Interviewer: The starting design is an antibody Fv against an SH3 domain-containing protein from Actinacidiphila.

The target sequence is: MRLAATAATLGAAALIAGLGTVSAQAATTSVVTPNACENFTHPNNSSATYLTNTGTKNMYSGAESSCGVTGYLNPGNIFDAYCWHGNAAGQEWIYGLNSSTGKAGWVYAPSIVKVSGTLNPCNG

The starting Fv is: VH: EVQLQQSGAEIVRSGASVKLSCAASGFTITTYQMHWVKQRPEQGLEWIGWILPFNGFTAYAPKFQGKATMTADTSSNTAYLQLSRLTSEDTAVYFCNGVGLSRNRRGKTYWGQGTTLTVSS VL: DVLMTQTPLSLPVSLGDQASISCRSSQSLLNDVGDNALEWYLQKPGQSPKLLIYKASNRFSGVPDRFSGSGSGTDFTLKISRVEAEDLGVYYCFQRFGQPHTFGGGTKLEIK

Modelled complex:
Amino acid sequence: MRLAATAATLGAAALIAGLGTVSAQAATTSVVTPNACENFTHPNNSSATYLTNTGTKNMYSGAESSCGVTGYLNPGNIFDAYCWHGNAAGQEWIYGLNSSTGKAGWVYAPSIVKVSGTLNPCNG
Amino acid sequence: EVQLQQSGAEIVRSGASVKLSCAASGFTITTYQMHWVKQRPEQGLEWIGWILPFNGFTAYAPKFQGKATMTADTSSNTAYLQLSRLTSEDTAVYFCNGVGLSRNRRGKTYWGQGTTLTVSS
Amino acid sequence: DVLMTQTPLSLPVSLGDQASISCRSSQSLLNDVGDNALEWYLQKPGQSPKLLIYKASNRFSGVPDRFSGSGSGTDFTLKISRVEAEDLGVYYCFQRFGQPHTFGGGTKLEIK
């Protein structure tokens, strides 16, 4: 990064930037912390089917846990996976359909187990 | 060739238990959801529940909780339905039904031939 | 529970007639991606149920094209364009949208 913009015509910007000189680097450090739900295009390009590994898992409106919950994947629900996405935080998420309830959404990939089929990336 | 072979007809006294079997050939039951369906004489079909042999999870229709117990043995590739405290209302044909977990097999469902259970007093 | 109501309960026909069977659910069976979790089965005397239609309108492998399914949401129809003797038996609709899964009460297709 870059994070900042600088909006902060705030003195803050002046305070660091790296400002310096930095050091610069700059480096600093503009780390963008996602504040909004990350969503991504999610074509149905895969054949994979998943089950939960334990307990009920949330389904989300975007590929991160700060997103709103759109549904649940209960034990025994069958999740038809459309594609996977690696979000800005480096986490792998899978979009798909809970074919048992009819709800669609993003599920955190480590919380589910593939039973069959192939899973392709959402951009591919 | 894919087949579900159910155990033979049973006549069992009221108050007893029975265990019905559904043996699969041509596929491995861990890639299927195994359902059980009841049909009383001259009556319609009634869903009992399913078992996922992959992880042992089950779900039962409310009227069968406490009455029916579904299990699976992956080493013999067989699903089971146990019925307890039998009454005349349990006299029925019981079907097993396999539904593939993969998306391309889900349109491919298989039915056993049915097992007739008669509960005598 | 999702209640499935079939009409008629009995449908007498002559061979070669068109037949139409209705199934209504107490709640929508349509999922977020536009599929209806509704199946049609035929059970002939002494046999297990045989899948005819899945997702409301898709014919199962090997099912003749005289069978067609239609409808969405809460109202579904199975049509047989020209009834043959092998089509006689009891037809059931079945929903897989909600648990417990439920069958309709059945429609007996029989000769007049």

How does it sit?

Designer: Counting sequentially along each chain, heavy CDR2 lays W50, L52, F54 and F57 over target L51, P75, G76 and V115. In heavy CDR3, L101 rests against target I78 and V115, with a backbone hydrogen bond to target T49. Heavy R103 hydrogen-bonds to target N44 and the backbones of S46 and A81, and heavy R106 forms a salt bridge with target D80. Light CDR1 residues N31, D32 and V33 cover target Y82, L97 and G102 through A104. All structures and outcomes here come from computation, not measurement.

Interviewer: The first round is heavy F57→K / heavy S102→T / light D32→F. How does that change binding?

Designer: It sharply erodes predicted binding, and the variant cannot be placed reliably. Heavy F57 originally lies against target P75, while light D32 hydrogen-bonds to the backbones of target G102 and A104. Disturbing either could be costly, but no single swap can be blamed.

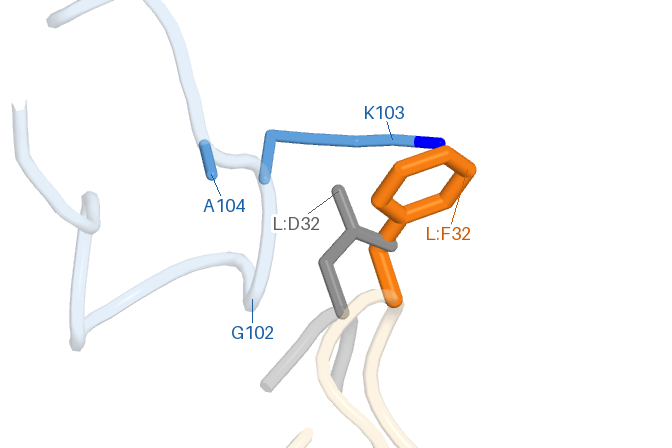
Light D32→F is overlaid on the earlier pose by target G102, K103 and A104, with the old side chain gray, the new one orange and target residues blue. The close-ups each come from a single predicted structure, whose polar contacts are dashed; some don't hold up in repeat predictions, and the text doesn't count them.

Interviewer: Will the target be bound less tightly after light F97→W?

Designer: Yes, less tightly, by prediction. The phenylalanine only grazes target S100, T101 and G102. A larger ring may not fit there, though with no dependable structure for the variant, that is a guess.

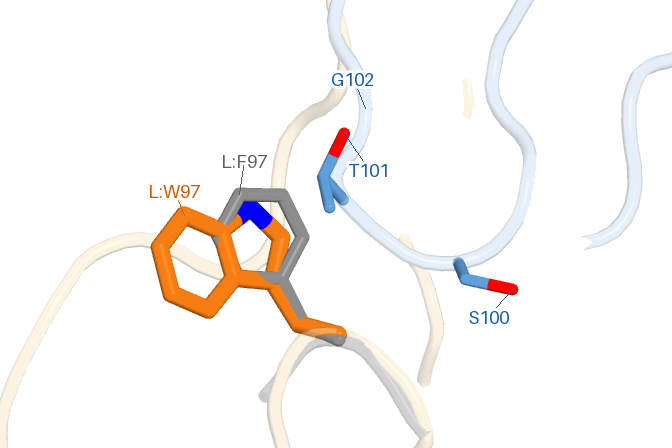
Light F97→W is overlaid on the earlier pose beside target S100, T101 and G102.

Interviewer: Rate heavy F54→L: helps, hurts, or neutral?

Designer: It helps predicted binding and becomes the current lead. Phenylalanine touches target L51 and V115, and leucine keeps only V115. Meanwhile, heavy F57 gains contact with target G76, and light D32 settles against target A104. The smaller side chain may let the rest of the Fv seat better.

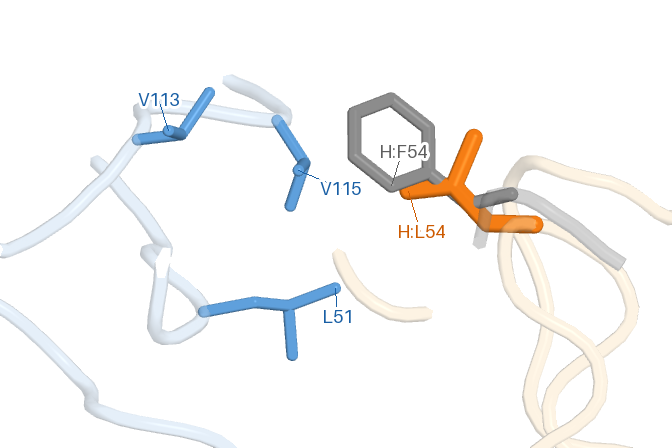
Heavy F54→L is shown with target L51, V113 and V115.

Interviewer: What does heavy W50→A / heavy R103→F / light D32→W do to that lead?

Designer: It greatly weakens modelled binding, leaving no trustworthy placement. Alanine removes the ring lying on target G76. Phenylalanine cannot supply arginine's hydrogen bonds to target N44, S46 and A81, and tryptophan puts bulk where aspartate meets the target backbone. Any of these could contribute.

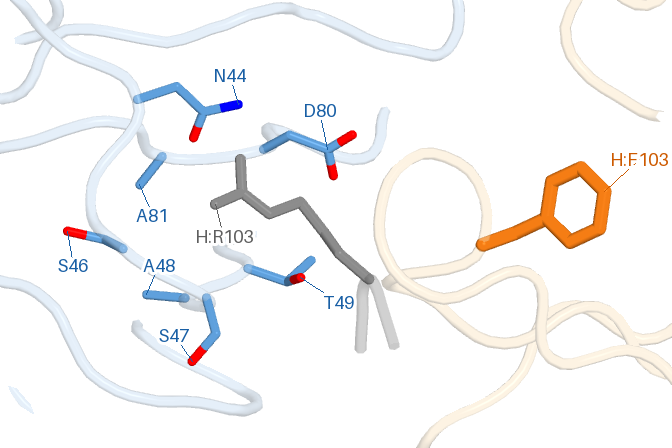
Heavy R103→F is overlaid on the earlier pose among target N44, S46, D80 and A81.

Interviewer: Does light N31→W loosen the hold?

Designer: No, the predicted hold is about equally tight, so the lead keeps asparagine. Both side chains touch target G102, and tryptophan also reaches target L97 and S99. Covering more surface brings no evident benefit here.

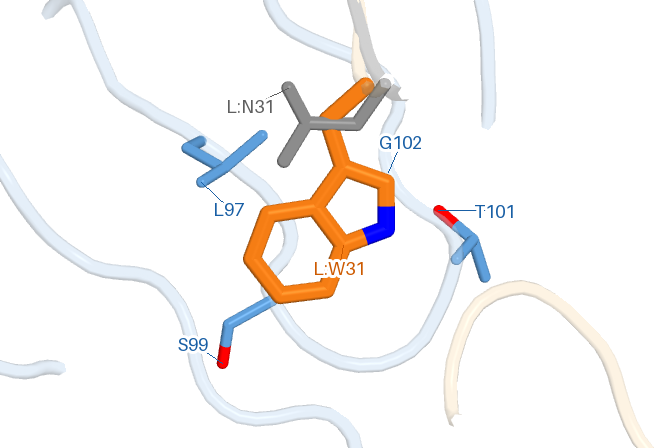
Light N31→W is shown with target L97, S99, T101 and G102.

Interviewer: How would you rate heavy N55→I / heavy R103→K / heavy N104→D?

Designer: It helps in the predictions, and all three swaps carry forward. Isoleucine makes a nonpolar contact with target L51, which asparagine only skims. Lysine keeps arginine's hydrogen bonds and fits more closely against target S46 and A81. Heavy position 104 has no steady contact either way. Elsewhere, heavy L52 shifts from target L51 to I78, and heavy R106 loses its salt bridge to target D80. This round alone cannot divide the credit.

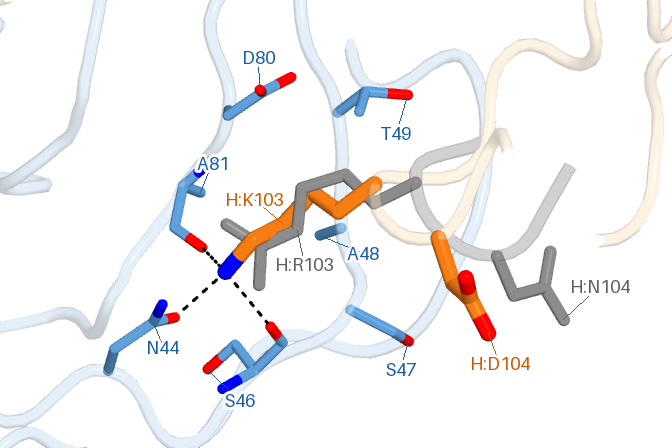
Heavy R103→K / heavy N104→D is shown with target N44, S46, D80 and A81.

Interviewer: How does heavy F57→Y change binding?

Designer: It leaves computed binding about as is, and the lead stands. Either ring lies against target P75 and G76, so the added hydroxyl seems to matter little.

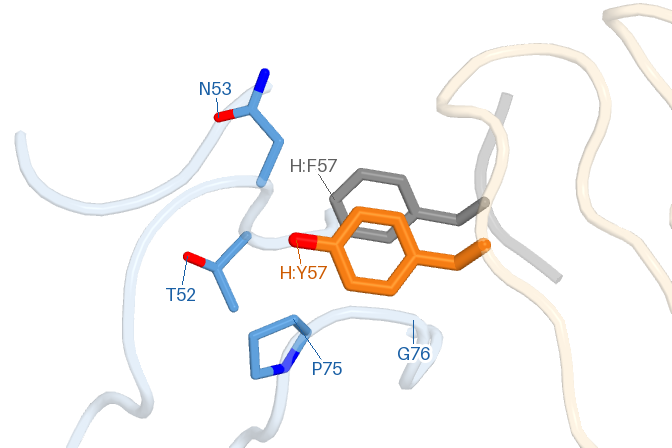
Heavy F57→Y is shown with target T52, N53, P75 and G76.

Interviewer: Is the target held less tightly after heavy F57→E / heavy L101→R / heavy S102→P?

Designer: Yes, far less tightly in the prediction, with no reliable bound arrangement. Charged residues replace the ring on target P75 and G76 and the leucine on target I78 and V115. Proline replaces a marginally contacting serine and restricts the loop's backbone. Each is a plausible cost, but they cannot be separated here.

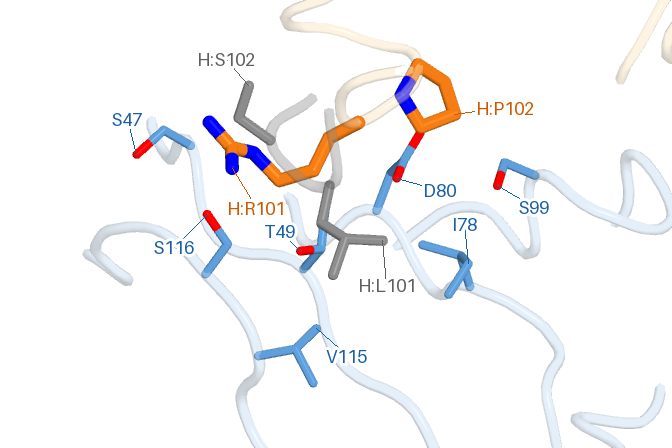
Heavy L101→R / heavy S102→P is overlaid on the earlier pose near target T49, I78, V115 and S116.

Interviewer: Does light F60→A help, hurt, or do neither?

Designer: It helps predicted binding and joins the current lead. Neither residue has steady contact with the target. Heavy K103 gains contact with target T49 and eases off target A81 while keeping that hydrogen bond, and heavy L54 draws back from target V115. These shifts don't clearly explain the gain.

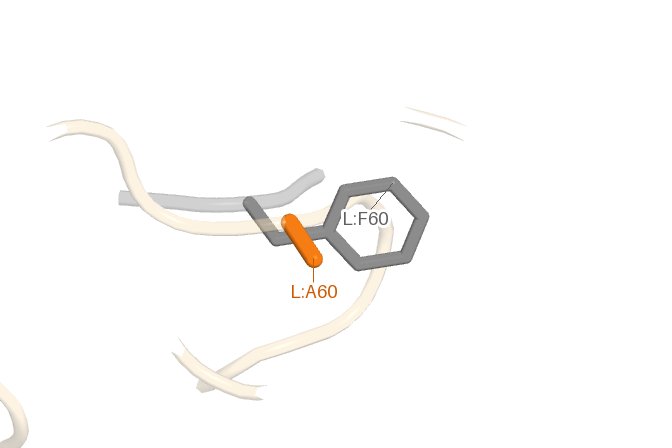
Light F60→A is shown with no target residue close enough to draw.

Interviewer: What happens to binding with light N31→V?

Designer: It is predicted to fall steeply. In the current lead, asparagine touches target L97 and G102, and so does valine, so the contacts offer no explanation. Since bulky tryptophan is tolerated in an earlier lead, neither size nor loss of the amide is an obvious cause. Valine's branching next to the backbone might strain the loop.

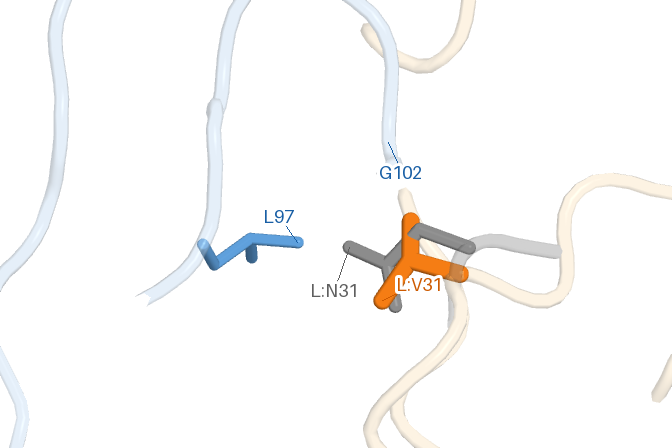
Light N31→V is shown with target L97 and G102.

Interviewer: Will heavy L101→K weaken the grip?

Designer: Yes, the expected grip is much weaker, and the variant's position is uncertain. Leucine sits against target I78 and V115, both hydrophobic. Lysine would bring a charge there, and taking it out of water is probably expensive.

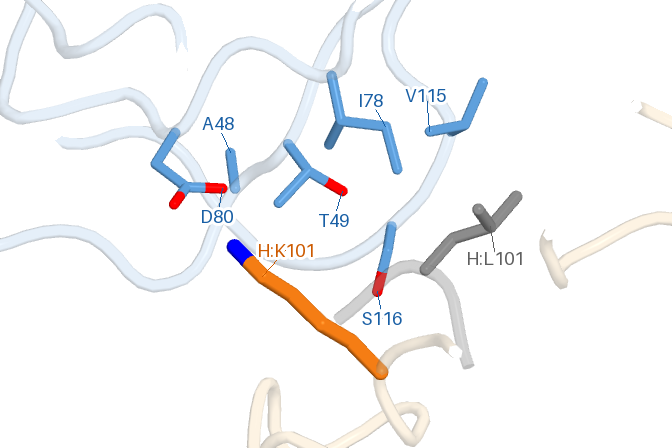
Heavy L101→K is overlaid on the earlier pose near target T49, I78, D80 and V115.

Interviewer: And heavy L101→V: helps, hurts, or neutral?

Designer: It hurts modelled binding. Valine still touches target I78 and V115, but the backbone hydrogen bond to target T49 disappears. Heavy R105, which in the current lead forms a salt bridge with target D80 and a hydrogen bond with target S99, loses both. Heavy R106 takes over the bridge and heavy CDR2 gains some contact, apparently without compensating. The shorter side chain may reseat the loop.

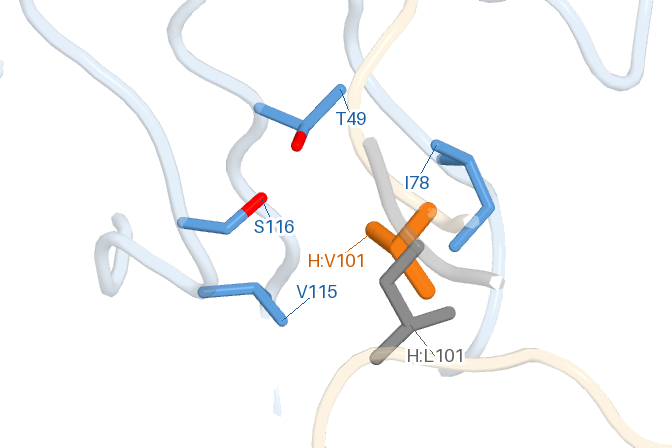
Heavy L101→V is shown with target T49, I78, V115 and S116.

Interviewer: How does heavy K103→R affect binding?

Designer: It erodes predicted binding. Arginine keeps the hydrogen bonds but trades contact with target A48 and T49 for Y82. Heavy R105 again loses target D80 and S99, with heavy R106 picking up the salt bridge. This isolates one of the earlier combined swaps: at the same charge, lysine is favored, perhaps because its smaller tip fits better.

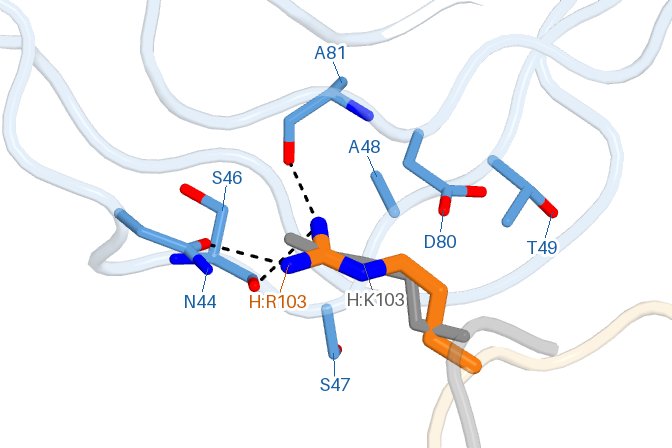
Heavy K103→R is shown with target N44, S46, A48, T49, D80 and A81.

Interviewer: Will binding be looser with heavy L101→H?

Designer: Yes, far looser as computed, and no convincing pose emerges. Histidine's rigid, polar ring is probably a poor substitute for leucine against target I78 and V115. Together with lysine and valine, it suggests that both hydrophobicity and shape matter here.

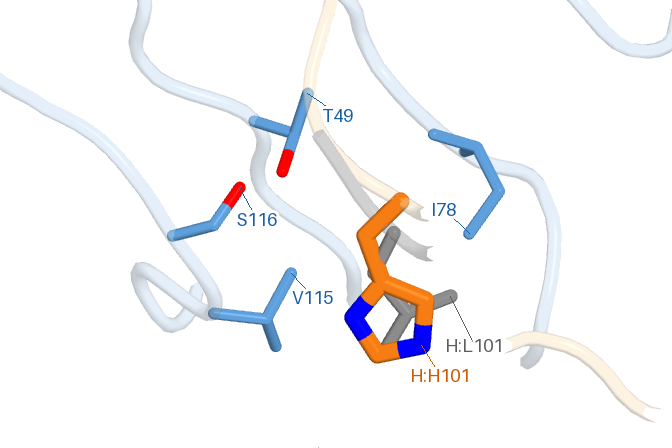
Heavy L101→H is overlaid on the earlier pose near target T49, I78, V115 and S116.

Interviewer: What is your rating of heavy I55→M / light N31→H / light D32→F?

Designer: It hurts predicted binding. Methionine leaves target L51 for N53 and V113. Histidine exchanges contact with target L97 and G102 for a hydrogen bond to the backbone of target S100. Phenylalanine still touches target G102 but loses aspartate's hydrogen bonds, and light V33 leaves target Y82. The lost bonds are a plausible cause, though no swap is isolated.

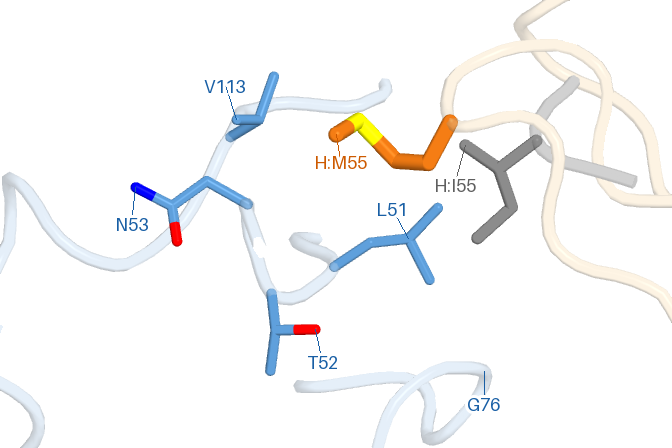
Heavy I55→M is shown with target L51, N53 and V113.

Interviewer: Briefly, what does heavy L54→F / heavy D104→N / heavy R105→Y do?

Designer: It reduces expected binding. Phenylalanine reaches target V113 and V115, more than leucine does, and asparagine just brushes target S47. Tyrosine, however, makes no steady contact, whereas arginine lies against target I78 and bonds with target D80 and S99. Losing that charge pair may matter, but so may restoring the ring at heavy 54, where leucine is favored in an earlier round.

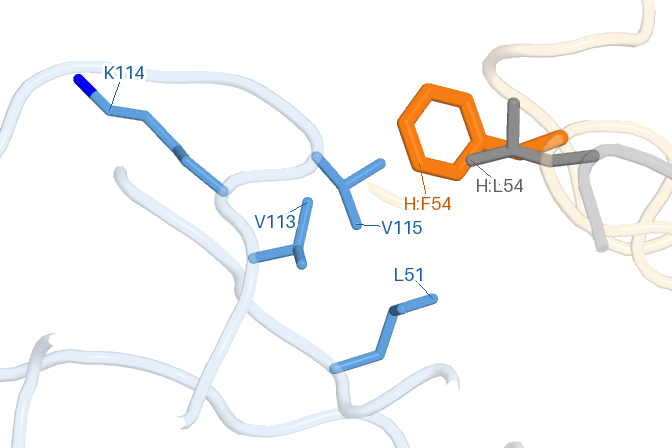
Heavy L54→F is shown with target L51, V113, K114 and V115.

Interviewer: Is the target bound less tightly after heavy L52→F?

Designer: Yes, much less tightly, according to the prediction. Leucine touches target G76, and phenylalanine keeps that and adds target I78. The contacts don't account for the drop, although the ring might crowd neighboring binder residues.

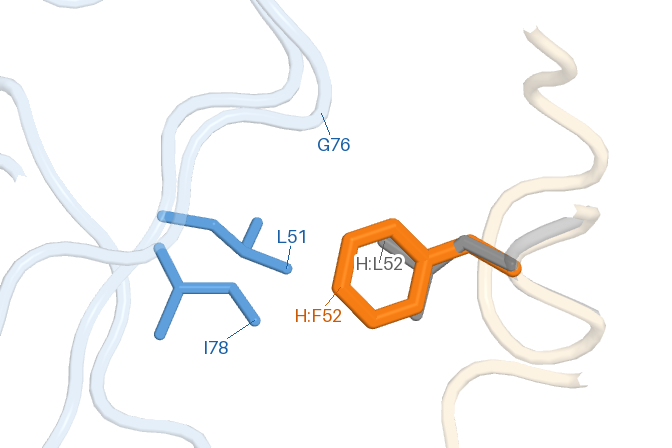
Heavy L52→F is shown with target L51, G76 and I78.

Interviewer: Which design comes out best overall?

Designer: The one carrying heavy F54→L / heavy N55→I / heavy R103→K / heavy N104→D / light F60→A. Its predicted binding is far better than the starting design's, with moderate confidence in the modelled interface.

Its sequence is: VH: EVQLQQSGAEIVRSGASVKLSCAASGFTITTYQMHWVKQRPEQGLEWIGWILPLIGFTAYAPKFQGKATMTADTSSNTAYLQLSRLTSEDTAVYFCNGVGLSKDRRGKTYWGQGTTLTVSS VL: DVLMTQTPLSLPVSLGDQASISCRSSQSLLNDVGDNALEWYLQKPGQSPKLLIYKASNRASGVPDRFSGSGSGTDFTLKISRVEAEDLGVYYCFQRFGQPHTFGGGTKLEIK

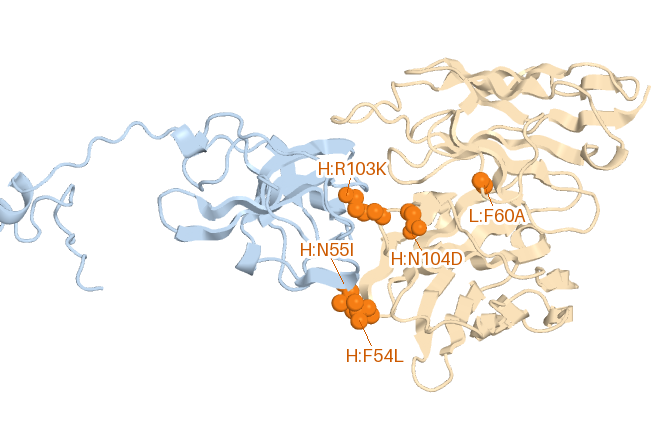
The whole final complex is shown with the target pale blue, the binder pale orange and side chains that differ from the start as orange spheres.

Interviewer: So what does this target want from a binder?

Designer: The predictions favor a heavy CDR3 that combines hydrophobic fit with well-placed positive charge. That means leucine at heavy 101 against target I78 and V115, and lysine at heavy 103 bonding to target N44 and the backbones of S46 and A81. Arginine at heavy 105 pairs with target D80, though its contribution is never isolated.

In heavy CDR2, they favor leucine over phenylalanine at 52 and 54, and accept phenylalanine or tyrosine at 57 against target P75. The best design also has heavy W50 on target G76 and heavy I55 on target L51. On the light chain, it keeps D32 for hydrogen bonds to the target backbone, V33 against target Y82 and L97, and asparagine at 31, where tryptophan is tolerated. Alanine is favored at light 60 for unclear reasons.

The predictions argue against charged, polar or shorter replacements at heavy 101, valine at light 31 and tryptophan at light 97. Aromatics at light 32 are suspect too, though they appear only alongside other swaps. Be wary of adding bulk just to touch more of this target, since larger rings repeatedly add contact without improving predicted binding.